The target is a DUF1987 domain-containing protein.

Target sequence: MSDLKTSEKLVIEPTFTTPEIIFDPSNNRFFIGGNSYPENSLKFYSPVLAWLEQFVQRHTPRPEPLVLEVKLEYFNTSTAKVLLDLFRHFEALHEKGQPVQIRWVYLQEDTEMEDAGLDYQAAVKVPFELVPINDPEA

Starting nanobody, numbered sequentially along its chain: QVQLVESGGGLVQPGGSLRLSCVDSRSISTVKIMNWYRQAPGKERELVAALSKRRRTYYADSVKGRFTISRDNAKNTVYLQMRDLKPEDTAVYYCNLLRGIFNDDNPWGQGTQVTVSS

Folding the sequences together gives this model.
Amino acid sequence: MSDLKTSEKLVIEPTFTTPEIIFDPSNNRFFIGGNSYPENSLKFYSPVLAWLEQFVQRHTPRPEPLVLEVKLEYFNTSTAKVLLDLFRHFEALHEKGQPVQIRWVYLQEDTEMEDAGLDYQAAVKVPFELVPINDPEA
Amino acid sequence: QVQLVESGGGLVQPGGSLRLSCVDSRSISTVKIMNWYRQAPGKERELVAALSKRRRTYYADSVKGRFTISRDNAKNTVYLQMRDLKPEDTAVYYCNLLRGIFNDDNPWGQGTQVTVSS
């Protein structure tokens, strides 16, 4: 496990069961996409949350909005709990004066993903936009 | 009670073929991701094949070109067709079907043993 070097960015390549994660402050790119059903969610996400905690602690607010894009096709219940913790870190950035937005990108036919997005939108205290998209394979 | 049952394993010679079946009492048309895992003695369980509802497939490098995952919604069955079997394919094979994003009742079955030896 070497994906948590002391660096300014976090990049995790996707697997079929774990998402791609790009947290790159220098390029203002924050992205989670793909599938998330790891057998051990704590093991997968602990370094991600640790990175975010350090980032929030060290970050100096900038006028440019920080936009997290979440584009998950599937995620399990343990991921759902972790996502809330992850969003709390972006709330903490917002409380420090960083403009923050979360974009929840989902296929418009996926009513379960839409419902999850509505639940997070109601629970988090930063702008949270539901972004329905068309299925390119339809 | 919801039951997921794997079958079709057995003893086969190297180079042989088997077709594994995964039958669920519930309709599989609502399954978002269909997974086949395997676990050899003393090793961690590994994903060997997956099929999403949107027809995206995954195969582990060790099985690519030899294994094919498929489904038959009318029979509520997910298949793993295994060809050109090798001794290193010896394992218990497990099916895991994922339906809902807030649903923790995606149980594992007992698995089906595949043994490849001469």
């Amino acid at each position: 496990m070497s994906d948590l070097k002391t660096s300014e960015k976090l990049v995790i390549e996707p697997t079929f069961t774990t998402p791609e994660i790009i947290f790159d402050p220098s390029n203002n790119r924050f992205f989670i996409g793909g599938n998330s059903y790891p057998e051990n969610s704590l093991k997968f996400y602990s370094p991600v949350l640790a990175w975010l905690e350090q980032f929030v602690q060290r970050h100096t607010p900038r006028p440019e909005p920080l936009v997290l894009e979440v584009k998950l096709e599937y995620f399990n219940t343990s991921t759902a709990k972790v996502l809330l913790d992850l969003f709390r870190h972006f709330e903490a950035l917002h409380e420090k004066g960083q403009p923050v937005q979360i974009r929840w990108v989902y296929l418009q036919e996926d009513t379960e993903m839409e419902d999850a997005g509505l639940d997070y939108q109601a629970a988090v205290k930063v702008p949270f936009e539901l972004v329905p998209i068309n299925d390119p394979e339809a | 009670q919801v039951q997921l049952v794997e079958s079709g394993g057995g003893l086969v010679q190297p180079g042989g073929s088997l077709r594994l079946s995964c039958v669920d009492s519930r309709s599989i048309s609502t399954v978002k991701i269909m997974n086949w895992y395997r676990q050899a003695p003393g090793k961690e369980r590994e994903l060997v094949a997956a099929l999403s509802k949107r027809r995206r497939t995954y195969y582990a490098d060790s099985v690519k070109g030899r294994f094919t995952i498929s489904r038959d919604n009318a029979k509520n069955t997910v298949y793993l067709q295994m060809r050109d079997l090798k001794p290193e394919d010896t394992a218990v094979y497990y099916c895991n079907l994922l339906r809902g994003i807030f649903n923790d009742d995606n149980p594992w079955g007992q698995g089906t043993q595949v043994t490849v030896s001469s």

All structures and outcomes described here are computed predictions, and none rests on a binding measurement.

## Design 1: Y58I and G100K

In the starting binder, Tyr58 of CDR2 rests against target Phe16, and Gly100 of CDR3 makes a backbone hydrogen bond to target Tyr74. The predicted affinity conferred by Y58I and G100K falls far below that of the start. Both contacts survive, so they do not explain the loss. The cause may be the missing aromatic ring, or a loop shape that needs glycine's flexibility.

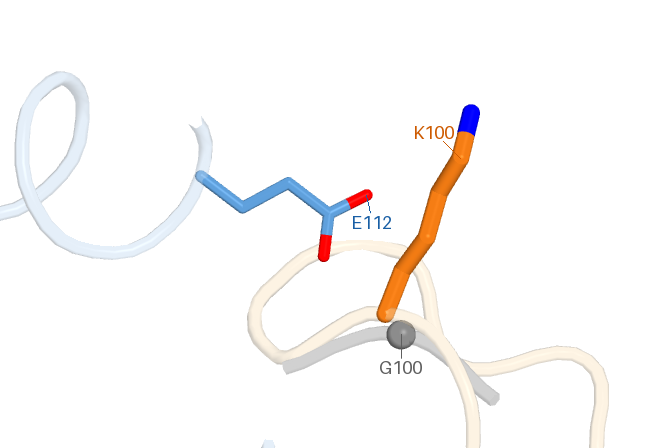
G100K is shown near target Glu112, with the old side chain gray, the new one orange and the target blue. Only one of the repeated predictions is pictured each time, with dashes for its possible hydrogen bonds; the discussion ignores those that don't recur across predictions.

## Design 2: K32Y and Y58W

Binder Lys32, in CDR1, lies against target Tyr74 and forms salt bridges with Asp110 and Glu112, while binder Tyr58 contacts target Phe16. For predicted binding, K32Y and Y58W are essentially inconsequential, and neither is kept. Tyr32 touches the same three target residues and hydrogen-bonds to Asp110, Trp58 stays on Phe16, and binder Ile101 gains a backbone hydrogen bond to Glu112. These interactions plausibly offset the lost charge pairing.

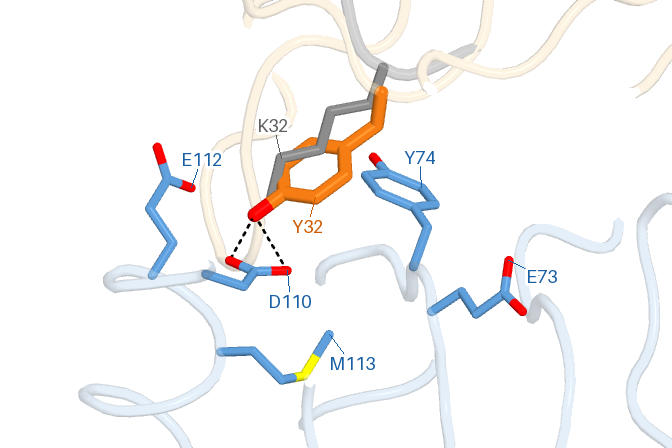
K32Y is shown with target Tyr74, Asp110 and Glu112.

## Design 3: A50L and D104N

Binder Ala50, in CDR2, sits against target Phe16, and Asp104, in CDR3, touches and hydrogen-bonds to target Thr77. Carrying A50L and D104N, the binder is expected to attach far less firmly. No reliable placement emerges, so new contacts cannot be assigned. Leucine may crowd Phe16, or the neutral amide may be a poorer partner for Thr77.

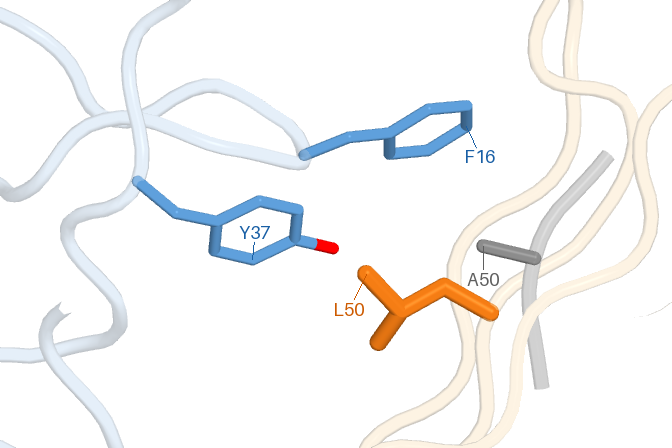
A50L is shown with target Phe16 and Tyr37.

## Design 4: I33L and A50G

Ile33 of CDR1 contacts target Tyr37 and Tyr74, while binder Ala50 meets target Phe16. The modelled affinity with I33L and A50G trails that of the start by a wide margin. Leu33 keeps both tyrosines and reaches Phe16, which Gly50 now only grazes, and CDR3 adds contacts with target Phe75, Asn76 and Ser78. The added contacts may fail to replace the close fit of the alanine methyl group, although either edit could be responsible.

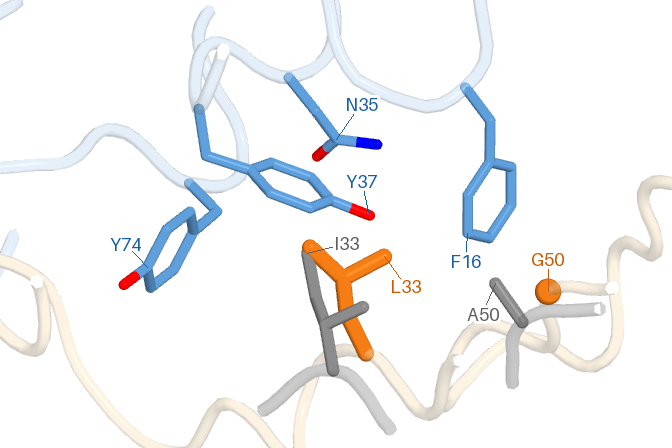
I33L and A50G are shown with target Phe16, Tyr37 and Tyr74.

## Design 5: Y58R and D104E

These edits replace binder Tyr58, which leans on target Phe16, and binder Asp104, which hydrogen-bonds to target Thr77. For binding to the target, the pair is predicted to be very harmful. The complex cannot be modelled with confidence. Arginine may suit Phe16 less well than an aromatic ring does, and glutamate's extra methylene may carry its carboxylate past Thr77.

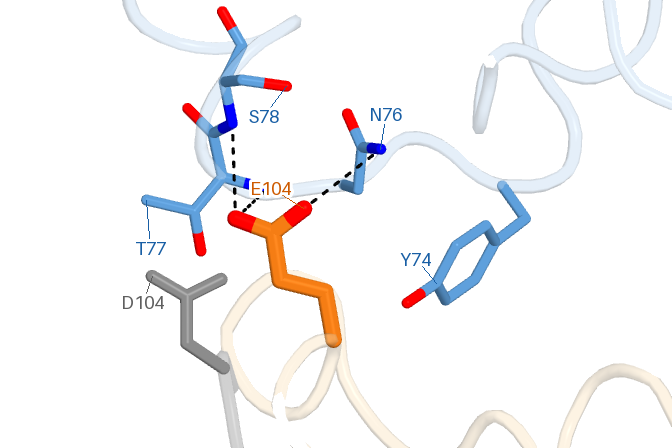
D104E is shown with target Asn76, Thr77 and Ser78.

## Design 6: I101V and N103D

In CDR3, Ile101 contacts target Phe75 and shares a main-chain hydrogen bond with target Thr77, which binder Asn103 only brushes. Carrying I101V and N103D, the binder is predicted to attach about as firmly as before, so the start remains the current lead. Val101 keeps Phe75 but loses the hydrogen bond, and Asp103 stays peripheral. New contacts from binder Phe102 to target Thr77 and binder Asp104 to target Asn76 may compensate.

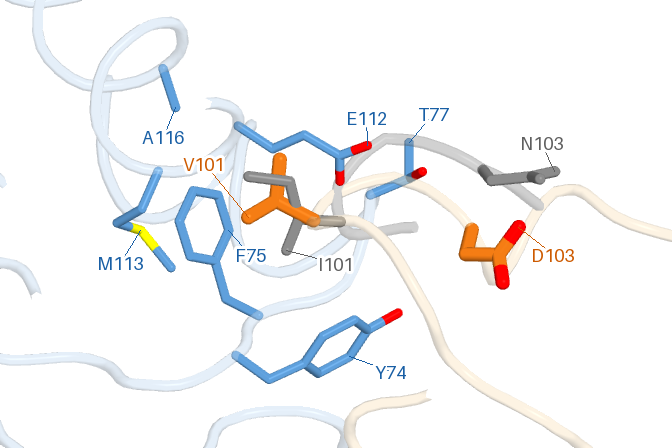
I101V and N103D are shown with target Tyr74, Phe75 and Thr77.

## Design 7: S52D and I101V

Ser52 of CDR2 has no stable target contact, whereas binder Ile101 engages target Phe75 and Thr77. The predicted affinity conferred by S52D and I101V exceeds that of the start, and this design becomes the current lead. Val101 retains Phe75, and Asp52 now lies against target Phe16, despite the nearby negative charge of target Glu73. Because I101V also appeared in the neutral design 6, the added Phe16 contact is a plausible cause, though S52D is not tested alone.

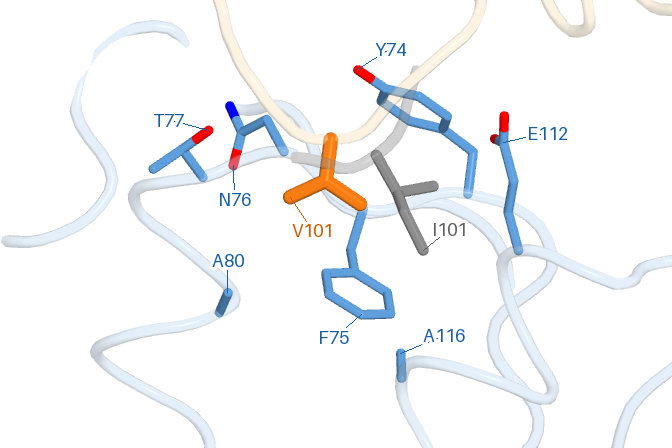
I101V is shown with target Phe75, Thr77 and Glu112.

## Design 8: K32T and R56K

In the current lead, Lys32 contacts target Tyr74 and pairs with Asp110, while Arg56 of CDR2 pairs with target Glu73. For modelled binding, K32T and R56K are strongly detrimental. Thr32 keeps Tyr74 and Lys56 merely skims target Phe16. Both salt bridges vanish, and one gained between framework Arg45 and target Glu39 does not rescue the design. Threonine is probably too short to reach the acidic patch that lysine and tyrosine both engage, although R56K may also contribute.

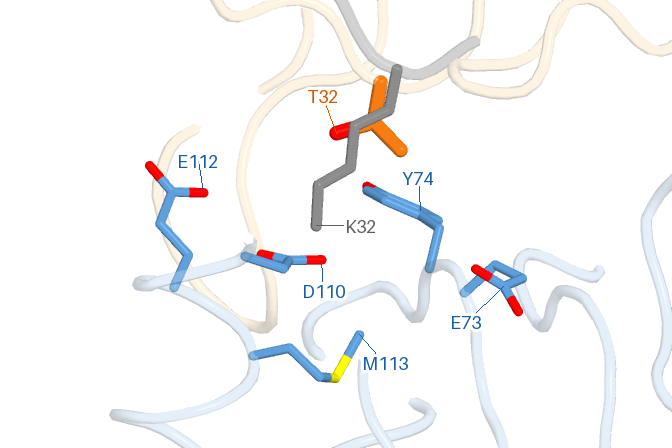
K32T is shown with target Tyr74, Asp110 and Glu112.

## Design 9: R56S and L98Y

Binder Arg56 pairs with target Glu73, and Leu98 of CDR3 nestles against target Tyr37 and Tyr74. With R56S and L98Y, the binder is expected to hold much less firmly than the current lead. The bound arrangement is too uncertain to interpret. A bulky, more polar ring may fit poorly beside the two target tyrosines, but its effect cannot be separated from the shortening of residue 56.

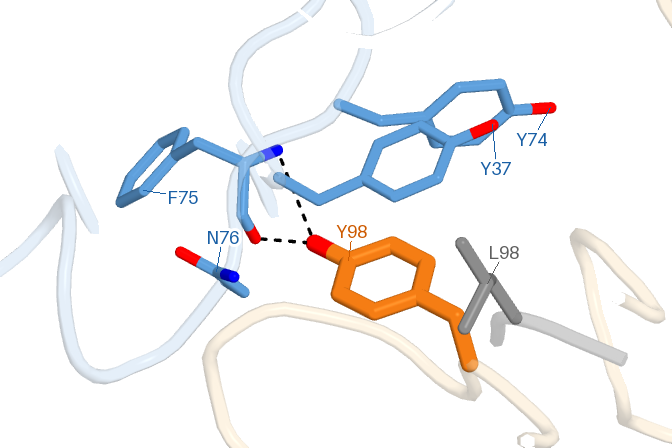
L98Y is shown with target Tyr37 and Tyr74.

## Design 10: A50V and R99K

Binder Ala50 touches target Phe16, while Arg99 of CDR3 makes only glancing contact with target Tyr74 and Glu112. The computed affinity with A50V and R99K lies far below that of the current lead. Lys99 remains marginal, Val50 leaves Phe16 and scarcely reaches target Tyr37, and binder Asp52 loses Phe16 too. All three replacements of Ala50 have now accompanied large losses, suggesting a space sized for a methyl group, although each came with a second edit.

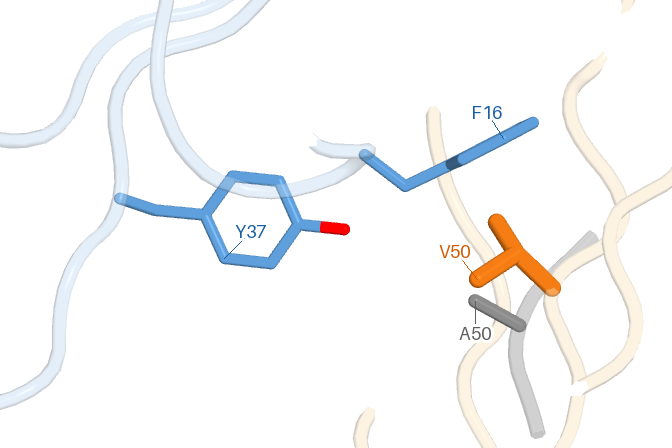
A50V is shown with target Phe16 and Tyr37.

## Design 11: R54Y and F102L

Arg54 of CDR2 forms a salt bridge with target Glu73 and touches Glu137, and Phe102 of CDR3 makes a backbone hydrogen bond to target Thr77. For predicted binding, R54Y and F102L make little difference and are not retained. Tyr54 rests on target Asp135 and Glu137, and Leu102 on target Phe75 and Ala116. New packing appears roughly to balance the lost polar bonds.

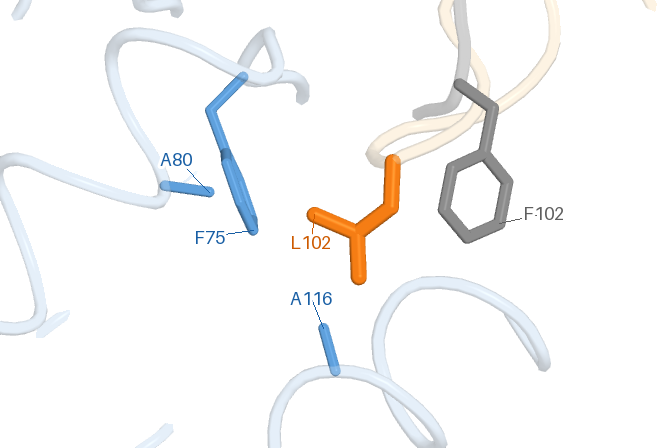
F102L is shown with target Phe75, Ala80 and Ala116, with the old binder laid onto the new pose.

## Design 12: K32Y and V101I

Binder Lys32 engages target Tyr74 and Asp110, and binder Val101 touches target Phe75. Carrying K32Y and V101I, the binder is modelled to attach about as firmly as the current lead, which stays in place. Tyr32 again trades charge pairing for packing and a hydrogen bond to Asp110. Ile101 extends to target Glu112 and Met113, with a backbone hydrogen bond to the former. As in design 2, tyrosine seems a workable substitute for lysine.

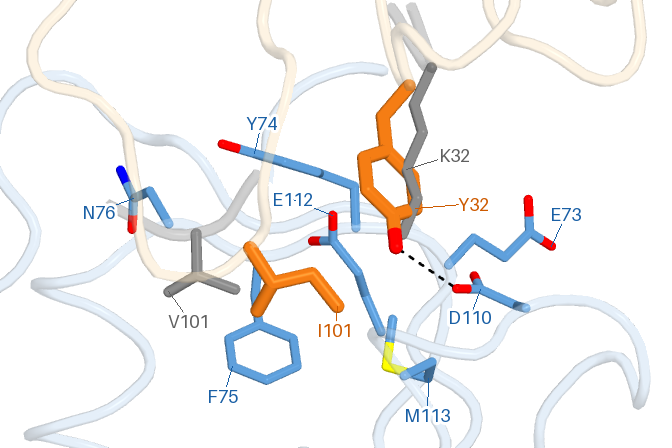
V101I and K32Y are shown with target Phe75, Asp110, Glu112 and Met113.

## Design 13: R56H and F102G

Binder Arg56 pairs with target Glu73, and binder Phe102 has a backbone hydrogen bond to target Thr77. The predicted affinity conferred by R56H and F102G surpasses that of the current lead, and both edits are carried forward. His56 hydrogen-bonds to target Glu137, and Gly102 bonds main chain to main chain with target Phe75. Binder Lys32 regains its salt bridge to target Glu112, and binder Asp104 adds a backbone hydrogen bond to Thr77. Glycine may let CDR3 settle more closely, though either edit could drive the gain. The Arg56 salt bridge is evidently dispensable here.

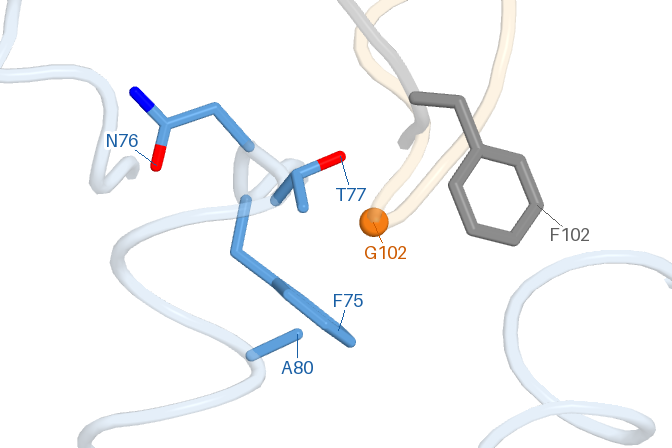
F102G is shown with target Phe75, Asn76 and Thr77, with the old binder laid onto the new pose.

## Design 14: L98H and R99Y

Binder Leu98 contacts target Tyr37 and Tyr74, while its neighbour Arg99 hardly engages the target. For binding, L98H and R99Y are predicted to be harmful, and both are dropped. His98 keeps both tyrosines and hydrogen-bonds to Tyr74, Tyr99 stays peripheral, and binder Lys32 loses its salt bridge to target Asp110. That loss, or the cost of burying a polar ring, may outweigh the new hydrogen bond.

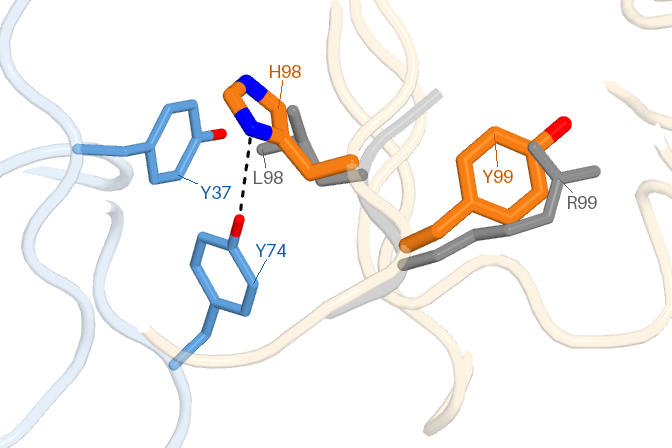
L98H and R99Y are shown with target Tyr37 and Tyr74.

## Design 15: K32R and V101P

In the current lead, Lys32 contacts target Tyr74, Asp110 and Glu112, and Val101 lies against target Phe75, Glu112 and Met113. Carrying K32R and V101P, the binder is expected to attach more firmly, and both edits are kept. Both positions preserve their contacts, and Arg32 adds a hydrogen bond to the backbone of target Glu73, while binder His56 loses its bond to target Glu137. Arginine's additional hydrogen-bond donors and a loop stiffened by proline could each contribute.

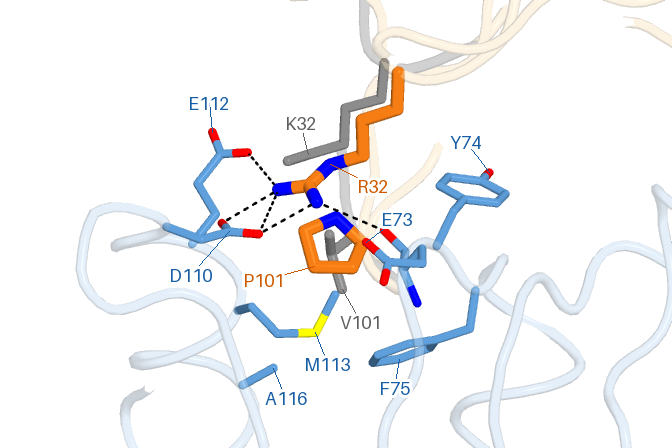
K32R and V101P are shown with target Glu73, Phe75, Asp110 and Glu112.

## The final design and the target's preferences

Design 15 is the best overall and is predicted to bind far better than the start. It carries K32R, S52D, R56H, I101P and F102G.

Final sequence: QVQLVESGGGLVQPGGSLRLSCVDSRSISTVRIMNWYRQAPGKERELVAALDKRRHTYYADSVKGRFTISRDNAKNTVYLQMRDLKPEDTAVYYCNLLRGPGNDDNPWGQGTQVTVSS

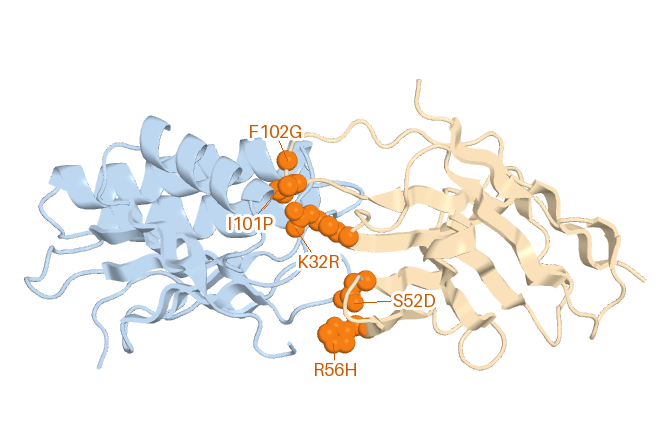
The final complex is shown with the target pale blue, the binder pale orange and the side chains that differ from the start as orange spheres.

The predictions favor a binder that fits closely around the target's aromatic residues, although paired edits leave each positional preference an inference. Target Phe16 is best served by alanine at binder position 50, aspartate at 52 and an aromatic ring at 58. Target Tyr37 and Tyr74 favor the binder's aliphatic Ile33 and Leu98, with binder Asn35 hydrogen-bonding to Tyr37.

The target's acidic residues favor long hydrogen-bond donors. Binder Arg32 pairs with target Asp110 and Glu112, and binder Arg54 with target Asp135 and Glu137, though tyrosine appears tolerated at both positions. Along target residues 74 to 77, the favored CDR3 has a compact nonpolar residue such as proline at 101, glycines at 100 and 102, and aspartate at 104.

The predictions argue against resizing binder Ala50, shortening residue 32, removing the ring at 58, placing polar rings at 98 or replacing Asp104, even in designs that gain contacts elsewhere.